The binder covered a largely hydrophobic surface on a CULT domain-containing protein from Magnetospirillum, formed by several strands and the loops beside them and rich in tryptophan and phenylalanine. All structures were computed, and every effect came from comparing modelled interfaces, not from measurement.

Target sequence: MPLDAGGQNSTQMVLAPGASIFRCRQCGQTISRHDWLLPMGGDHEHVVFNPAGMIFCVWCFSLAQGLRLIGAPSGEFSWFKGYDWTIALCGQCGSHLGWHYEGGSQPRTFFGLIKDRLAEGPAD

Starting design, an 86-residue minibinder: MKLTEAQRYNFAVAVNLSALGARELERRLEEIKGIEEPDEALRELAREFSKELAEFVPVGSEEGYEYFQELLFQYFRELLEELRRQ

This is the structural model for those sequences.
């Protein structure tokens, strides 16, 4: 359908799908980016349960920032076979955001972050 | 039966992060200190704390959770023994 010379929009910017960032939902600390999502086993999203009745929707990321990793790496109880985990807290407010995984292969390391403890928004 | 250094450290970290916290654990162990055969009380304590710590320790099976509770019981028993030596 033809449009007149005044056209519709001439300056709209459409943000690319990889432009979103993830911040700590509690305090706004910049944590990761949509471009850094990692399809572990073909999917970046892993829904896991523990027998205490908790359900975590874990999103895997190749990179993250603004975290504080605490504890010693442990291979015990890991949802991701072949990896050792440490607790990942928001480096600013201490909110528990997930785990860092290391000692594996393809990739050697990654972050498993709890989706509903992150807020996705436009990059600054 | 014997906990590793890493296991002890990780349990201490998890207790400090939990809503109950290290002060509550110390208070509960002081209550248990005078019991001649404390194992059942320590197992009940481990079951209670395991619910609080499960957020931080990524346990994915019933068998893993039972093992986690057993390790936590062993950790608390070590702490009680240390408390009794003071």
């Amino acid at each position: 359908m033809p449009l007149d010379a005044g056209g519709q929009n001439s300056t709209q910017m459409v943000l690319a799908p990889g432009a979103s960032i993830f911040r700590c939902r509690q305090c706004g600390q910049t944590i990761s980016r949509h471009d850094w999502l990692l399809p572990m086993g073909g999917d970046h999203e892993h829904v896991v349960f523990n027998p205490a009745g908790m359900i975590f929707c874990v999103w895997c990321f190749s990179l993250a920032q603004g975290l504080r990793l605490i504890g010693a790496p442990s291979g015990e109880f890991s949802w991701f076979k072949g990896y050792d985990w440490t607790i990942a807290l928001c480096g600013q407010c201490g909110s528990h955001l997930g785990w860092h995984y290391e000692g594996g292969s393809q990739p050697r390391t990654f972050f498993g972050l709890i989706k509903d403890r992150l807020a996705e928004g436009p990059a600054d | 039966m014997k906990l590793t250094e890493a296991q002890r450290y990780n349990f201490a970290v998890a207790v400090n992060l939990s809503a109950l916290g290290a002060r509550e654990l110390e208070r509960r162990l002081e209550e248990i200190k005078g019991i001649e055969e404390p194992d059942e009380a320590l197992r009940e304590l481990a079951r209670e704390f395991s619910k609080e710590l499960a957020e931080f320790v990524p346990v994915g099976s019933e068998e893993g959770y039972e093992y986690f509770q057993e390790l936590l019981f062993q950790y608390f028993r070590e702490l009680l023994e240390e408390l009794r030596r003071q």

Binder helix 1 lay along target I70 to E76 and reached I87 and L89. The end of helix 3 and the following loop met the target's tryptophans, while helix 4 rested on target P51, A52 and F77. Each step mutated the working design, initially this starting sequence, and was compared with it.

Step 1 was E55L+P58A+Y67A. Binder E55 had touched target M54 and F56, hydrogen-bonded to H96 and formed a salt bridge with R117. Binder P58 had sat against target W79, W85 and W99, and binder Y67 against target F77. The set was predicted to weaken binding greatly, and no reliable complex emerged. Losing a charge pair and two ring contacts together was probably too much, though their shares could not be separated.

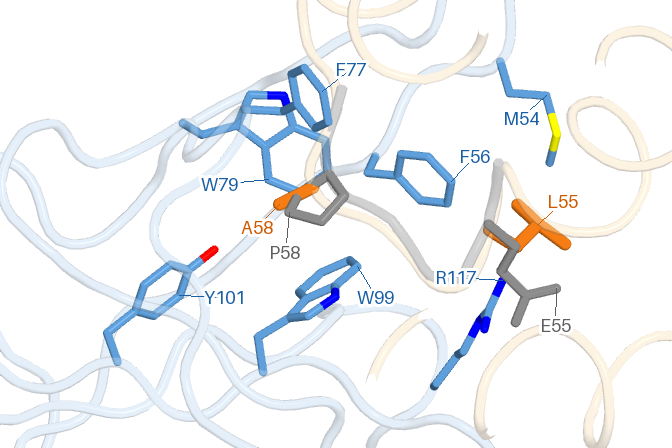
P58A and E55L near target M54, W79, W99 and R117, with old side chains gray, new ones orange and target residues blue. Throughout, dashed lines are the polar contacts of just the one model drawn; the text counts only contacts that most of the models share.

Step 2 made A6I+Q7Y+P58Y. Binder A6 had grazed target A72, binder Q7 had hydrogen-bonded to target E76, and binder P58 had lain among the tryptophans. Predicted binding fell sharply. Binder I6 made only light contact and Y7 kept the hydrogen bond, but Y58 lay against target P51 and F77 instead of the tryptophans. Tyrosine may have been too large for the proline's place, although it was not tested alone.

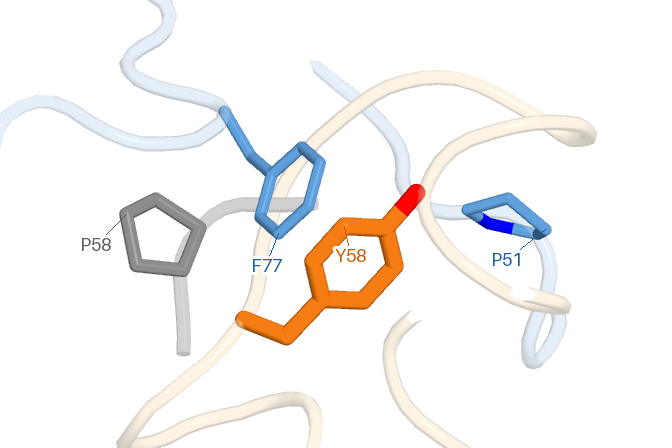
P58Y beside target P51 and F77, with the old binder overlaid on the new pose.

In step 3, K51A+E55Q+F56Y, binder K51 had no stable contact and binder E55 carried the salt bridge. Binder F56 had rested on target I87 and H96, with a backbone hydrogen bond to W99. Predicted binding was essentially unchanged, and the mutations were dropped. Binder Y56 kept the phenylalanine's contacts, while Q55 retained only target M54. The salt bridge therefore seemed dispensable, at least in this combination.

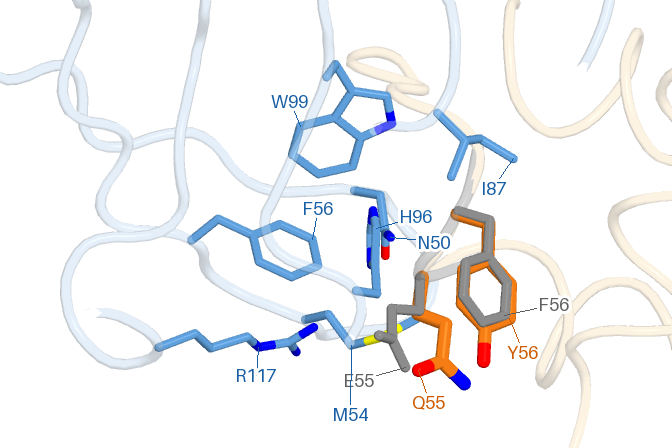
E55Q and F56Y with target M54, I87, H96, W99 and R117.

Step 4, Q7A, removed the side chain that had hydrogen-bonded to target E76. It made no appreciable difference to predicted binding and was not kept. The alanine only brushed target E76, and binder N10 shifted its packing from target A72 to W85. The hydrogen bond probably added little, as is common where water competes for polar groups.

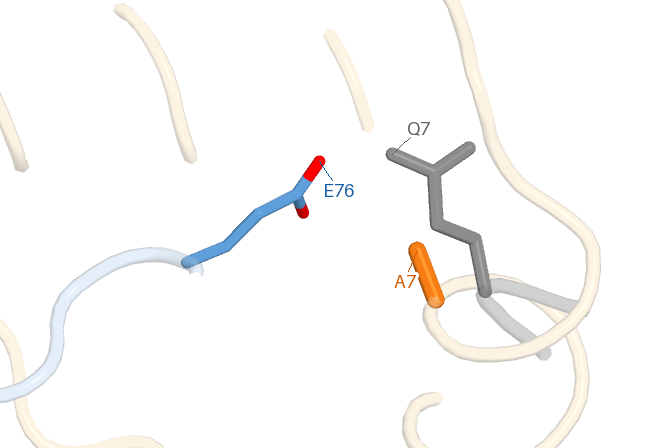
Q7A beside target E76.

Step 5, E62K, reversed the charge of a helix 4 residue that had skimmed target P51. Binding was predicted to stay much the same, so the glutamate remained. The lysine made equally faint contact, suggesting that neither charge had a partner there.

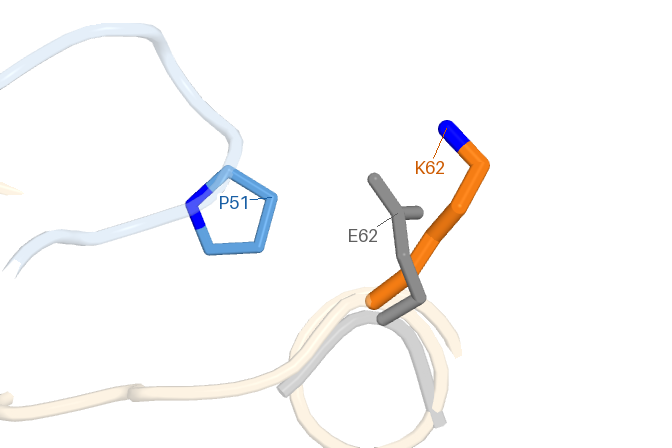
E62K near target P51.

Step 6, V59A, shortened a loop residue that had touched target P51 and F77. This was predicted to weaken binding. Alanine still reached target F77 but not P51, and other contacts disappeared, including that of binder P58 with target W99. The branched valine probably helped seat the whole loop.

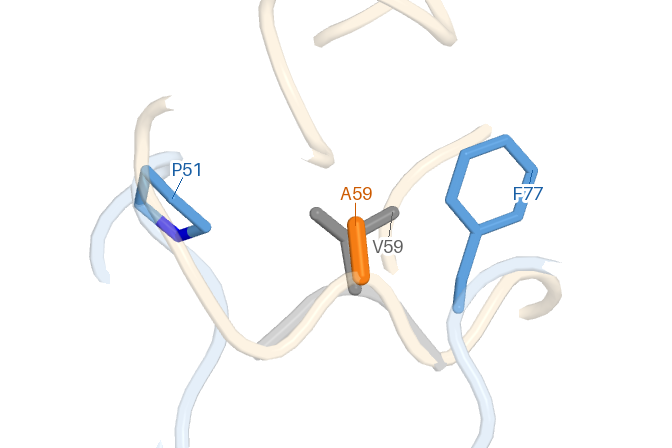
V59A with target P51 and F77.

Step 7 combined Y9F+V59T+Y65T. Binder Y9 had covered target G71 and A72, binder V59 had met target P51 and F77, and binder Y65 had lain on target P51 and A52. A large loss of binding was predicted, with no dependable placement of the binder. Two polar threonines may have covered the hydrophobic patch at target P51 poorly, but no single mutation could be blamed.

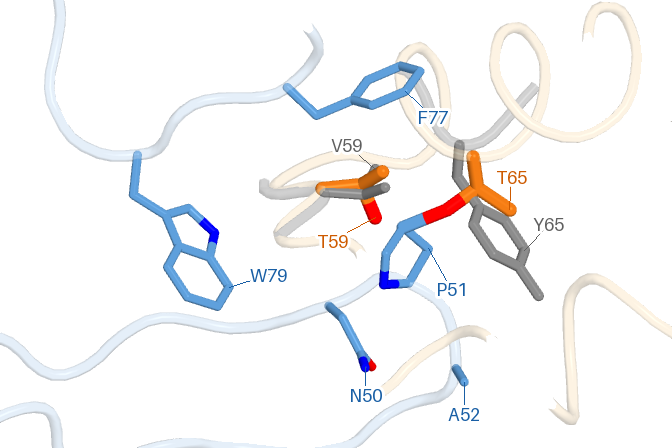
V59T and Y65T around target P51, A52 and F77.

Step 8 tried N10M+F56Q+V57A. Binder N10 had hydrogen-bonded to the backbone of target A72, binder F56 had covered target I87 and H96, and binder V57 had touched target F77 and W85. The trio was predicted to weaken binding severely, leaving the pose uncertain. Removing a hydrogen-bonding amide along with central hydrophobic bulk was a plausible cause.

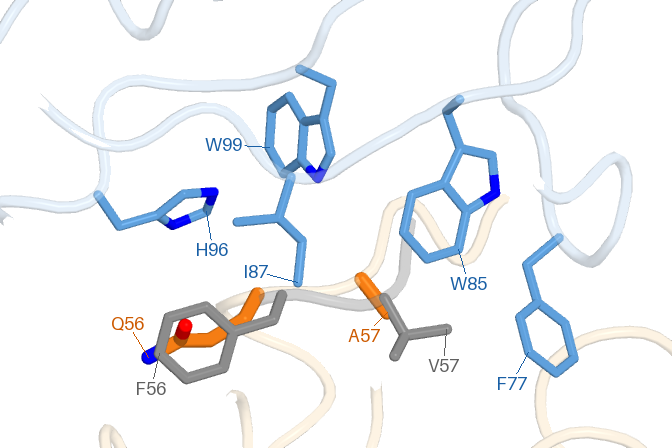
F56Q and V57A with target F77, W85, I87, H96 and W99.

Step 9, F11L, changed a helix 1 residue with no lasting target contact. It was predicted to strengthen binding, and the variant became the working design. The leucine also stayed off the target, and binder Y9 lost its contact with target A72. The contacts did not explain the gain, which might have come from packing within the binder.

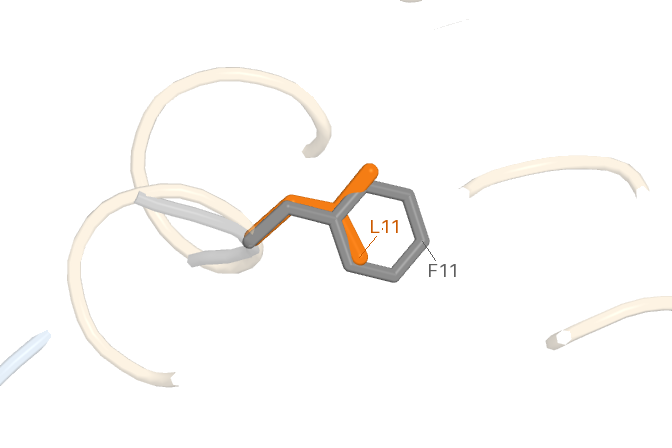
F11L, with no target residue close enough to be drawn.

Step 10, Y9I, replaced a tyrosine that now rested only on target G71. Predicted binding held level, and the mutation was set aside. Isoleucine kept that contact, while binder N10 stopped packing against target A72. This patch apparently did not need an aromatic ring.

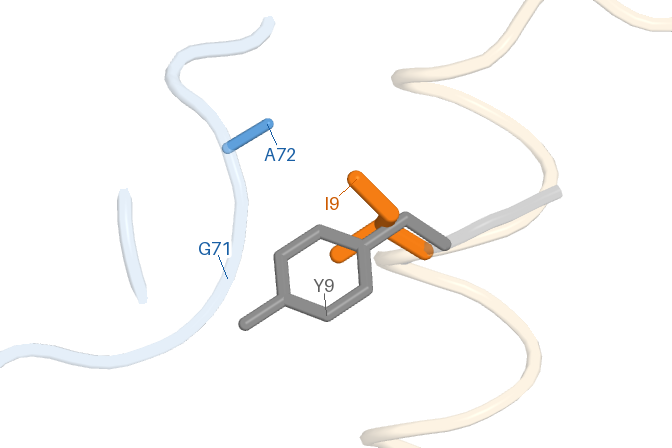
Y9I beside target G71 and A72.

Step 11 was N10D+F56I+F68L. Binder N10 had bonded to the target A72 backbone, binder F56 had lain on target I87 and H96, and binder F68 on target F77. Binding was predicted to be far weaker, and the model gave no trustworthy arrangement. Aspartate lacks asparagine's hydrogen-bond donor, and the smaller aliphatic side chains may not have replaced the flat rings. Any of these could have contributed.

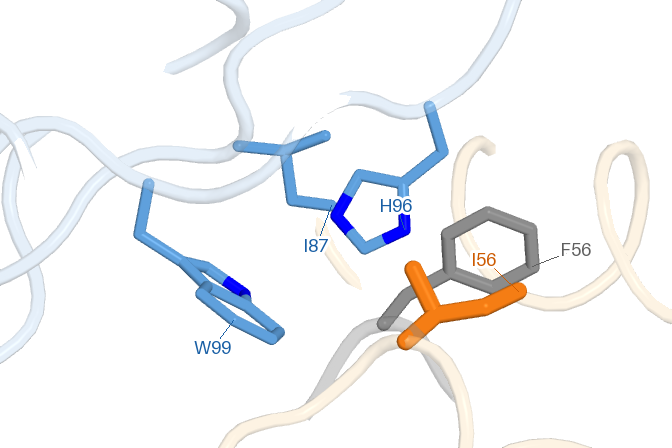
F56I with target I87, H96 and W99.

Step 12, N16G, altered a helix 1 residue that had made no steady contact. The prediction was for weaker binding. Glycine made no contact either, but binder V57 lost target F77, binder V59 lost target P51 and binder Q7 lost its hydrogen bond, despite some new contacts elsewhere. Glycine tends to destabilize helices, so the effect may have passed through the binder's fold.

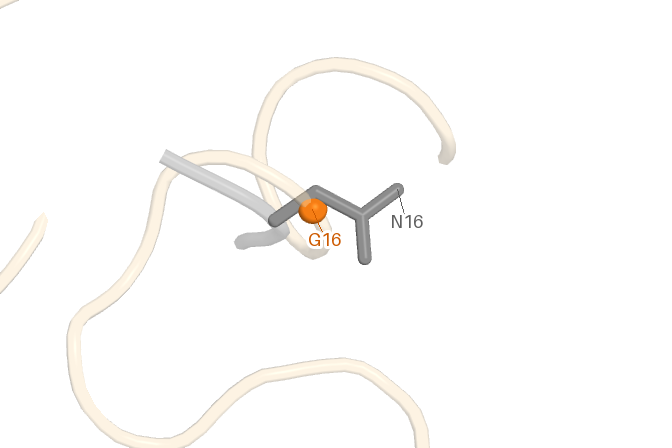
N16G, with no target residue within drawing range.

Step 13, L71P, changed a helix 4 leucine that had leaned on target F77. It was predicted to weaken binding drastically, and no credible pose was found. Proline cannot donate a helical backbone hydrogen bond, so it probably distorted the helix as well as removing the leucine's contact.

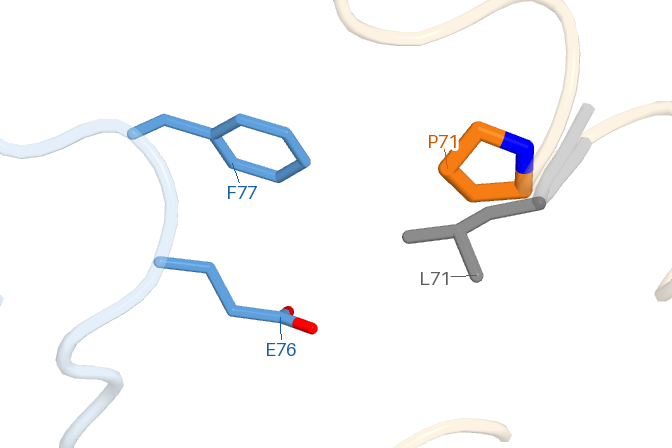
L71P near target E76 and F77, with the variant overlaid on the earlier design's pose.

Step 14, V57L, enlarged the loop residue that had sat against target F77 and W85. Little change in binding was predicted, and valine stayed. Leucine only grazed target N50, W79 and W85, and binder V59 lost target P51. However, binder P58 gained a backbone hydrogen bond to target W79 and binder E63 reached target F77, so gains may have offset losses.

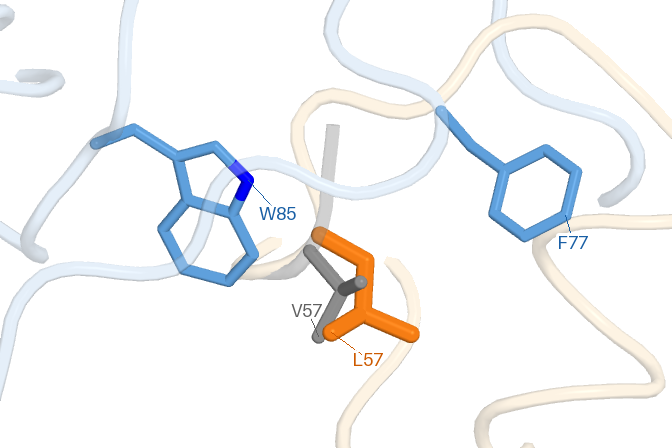
V57L with target F77 and W85.

Step 15 made Y9I+E52V+L53A. Binder Y9 had touched target G71, while binder E52 and L53 in helix 3 had no regular contact. Together these were predicted to strengthen binding, and all three entered the working design. Binder I9 covered target G71 and A72, and binder P58 gained contact with target F77 and a backbone hydrogen bond to W79. Binder E55 lost its bond to target H96. Since Y9I alone had been neutral, the gain probably needed one or both helix 3 mutations. Neither touched the target, but they may have adjusted how the loop sat.

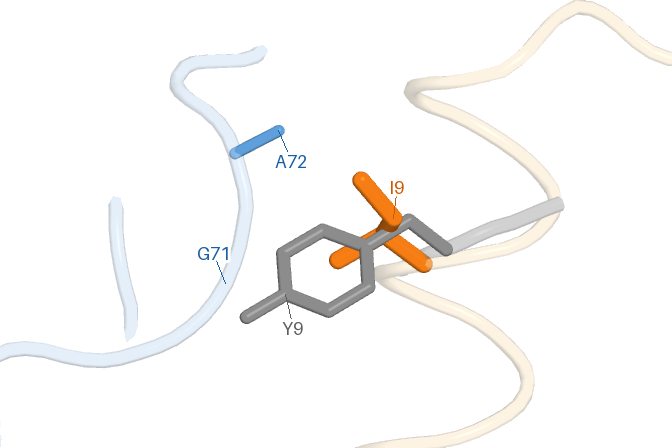
Y9I against target G71 and A72.

Step 16, P58D, replaced the proline that lay against target F77, W79 and W85. Predicted binding dropped steeply, and the binder could not be placed with confidence. A charged carboxylate probably suited this aromatic pocket poorly, and the loop also lost the proline's rigidity.

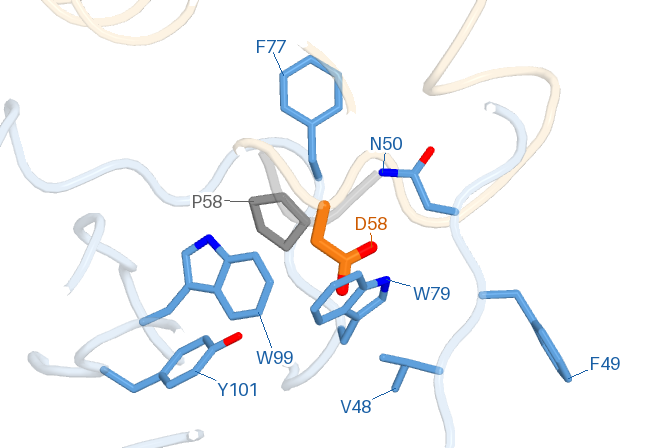
P58D near target F77, W79 and W99, with the variant overlaid on the earlier design's pose.

Step 17 tried A53L+V59I+L72A. Binder A53 and L72 had no consistent contact, while binder V59 had touched target P51 and F77 and made a backbone hydrogen bond to W79. The set left predicted binding about where it was and was not adopted. Isoleucine preserved the valine's contacts, suggesting room for a slightly larger branched side chain. Restoring leucine at binder position 53 also hinted that alanine there was not essential.

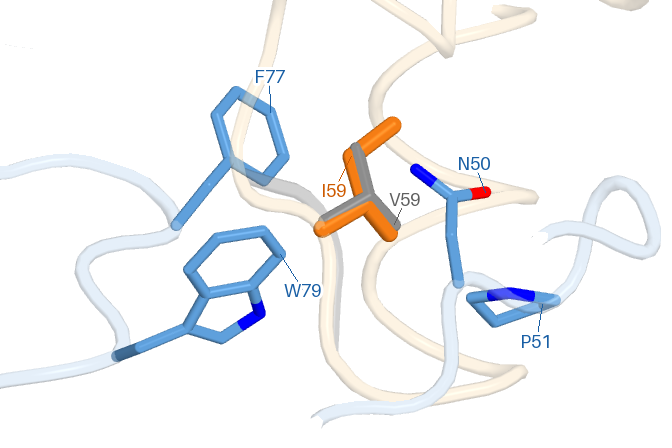
V59I with target N50, P51, F77 and W79.

The best design came from step 15 and carried Y9I+F11L+E52V+L53A. It had a confidently modelled interface and was predicted to bind far more strongly than the start.

Final design: MKLTEAQRINLAVAVNLSALGARELERRLEEIKGIEEPDEALRELAREFSKVAAEFVPVGSEEGYEYFQELLFQYFRELLEELRRQ

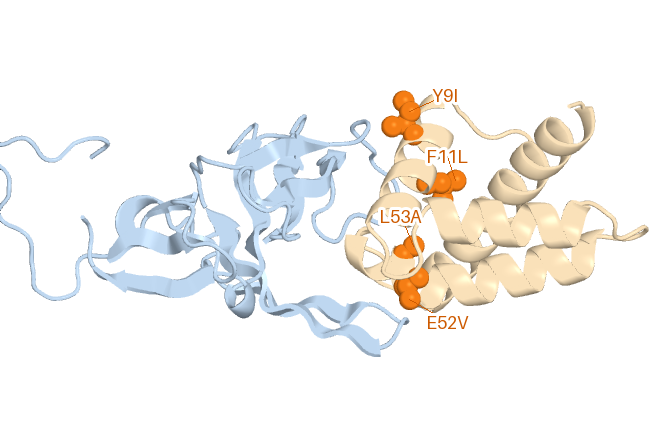
The final complex, with the target pale blue, the binder pale orange and side chains that differ from the start as orange spheres.

Overall, the predictions favored a compact hydrophobic segment at binder positions 56 to 59, with backbone hydrogen bonds to target W99 and W79. Position 56 suited phenylalanine or tyrosine over target I87 and H96, and position 57 accepted valine or leucine. Position 58 favored proline among the tryptophans, and position 59 valine or isoleucine against target P51 and F77. Binder N10, Y65, Y67, F68 and L71 also lined the interface, though apart from L71 they were changed only in combinations. Binder positions 7, 9, 55 and 62 were more forgiving, and gains involved residues outside the contact surface. The changes to avoid were a charge at binder position 58, a small side chain at 59, glycine or proline within the helices, and the removal of several hydrophobic contacts at once.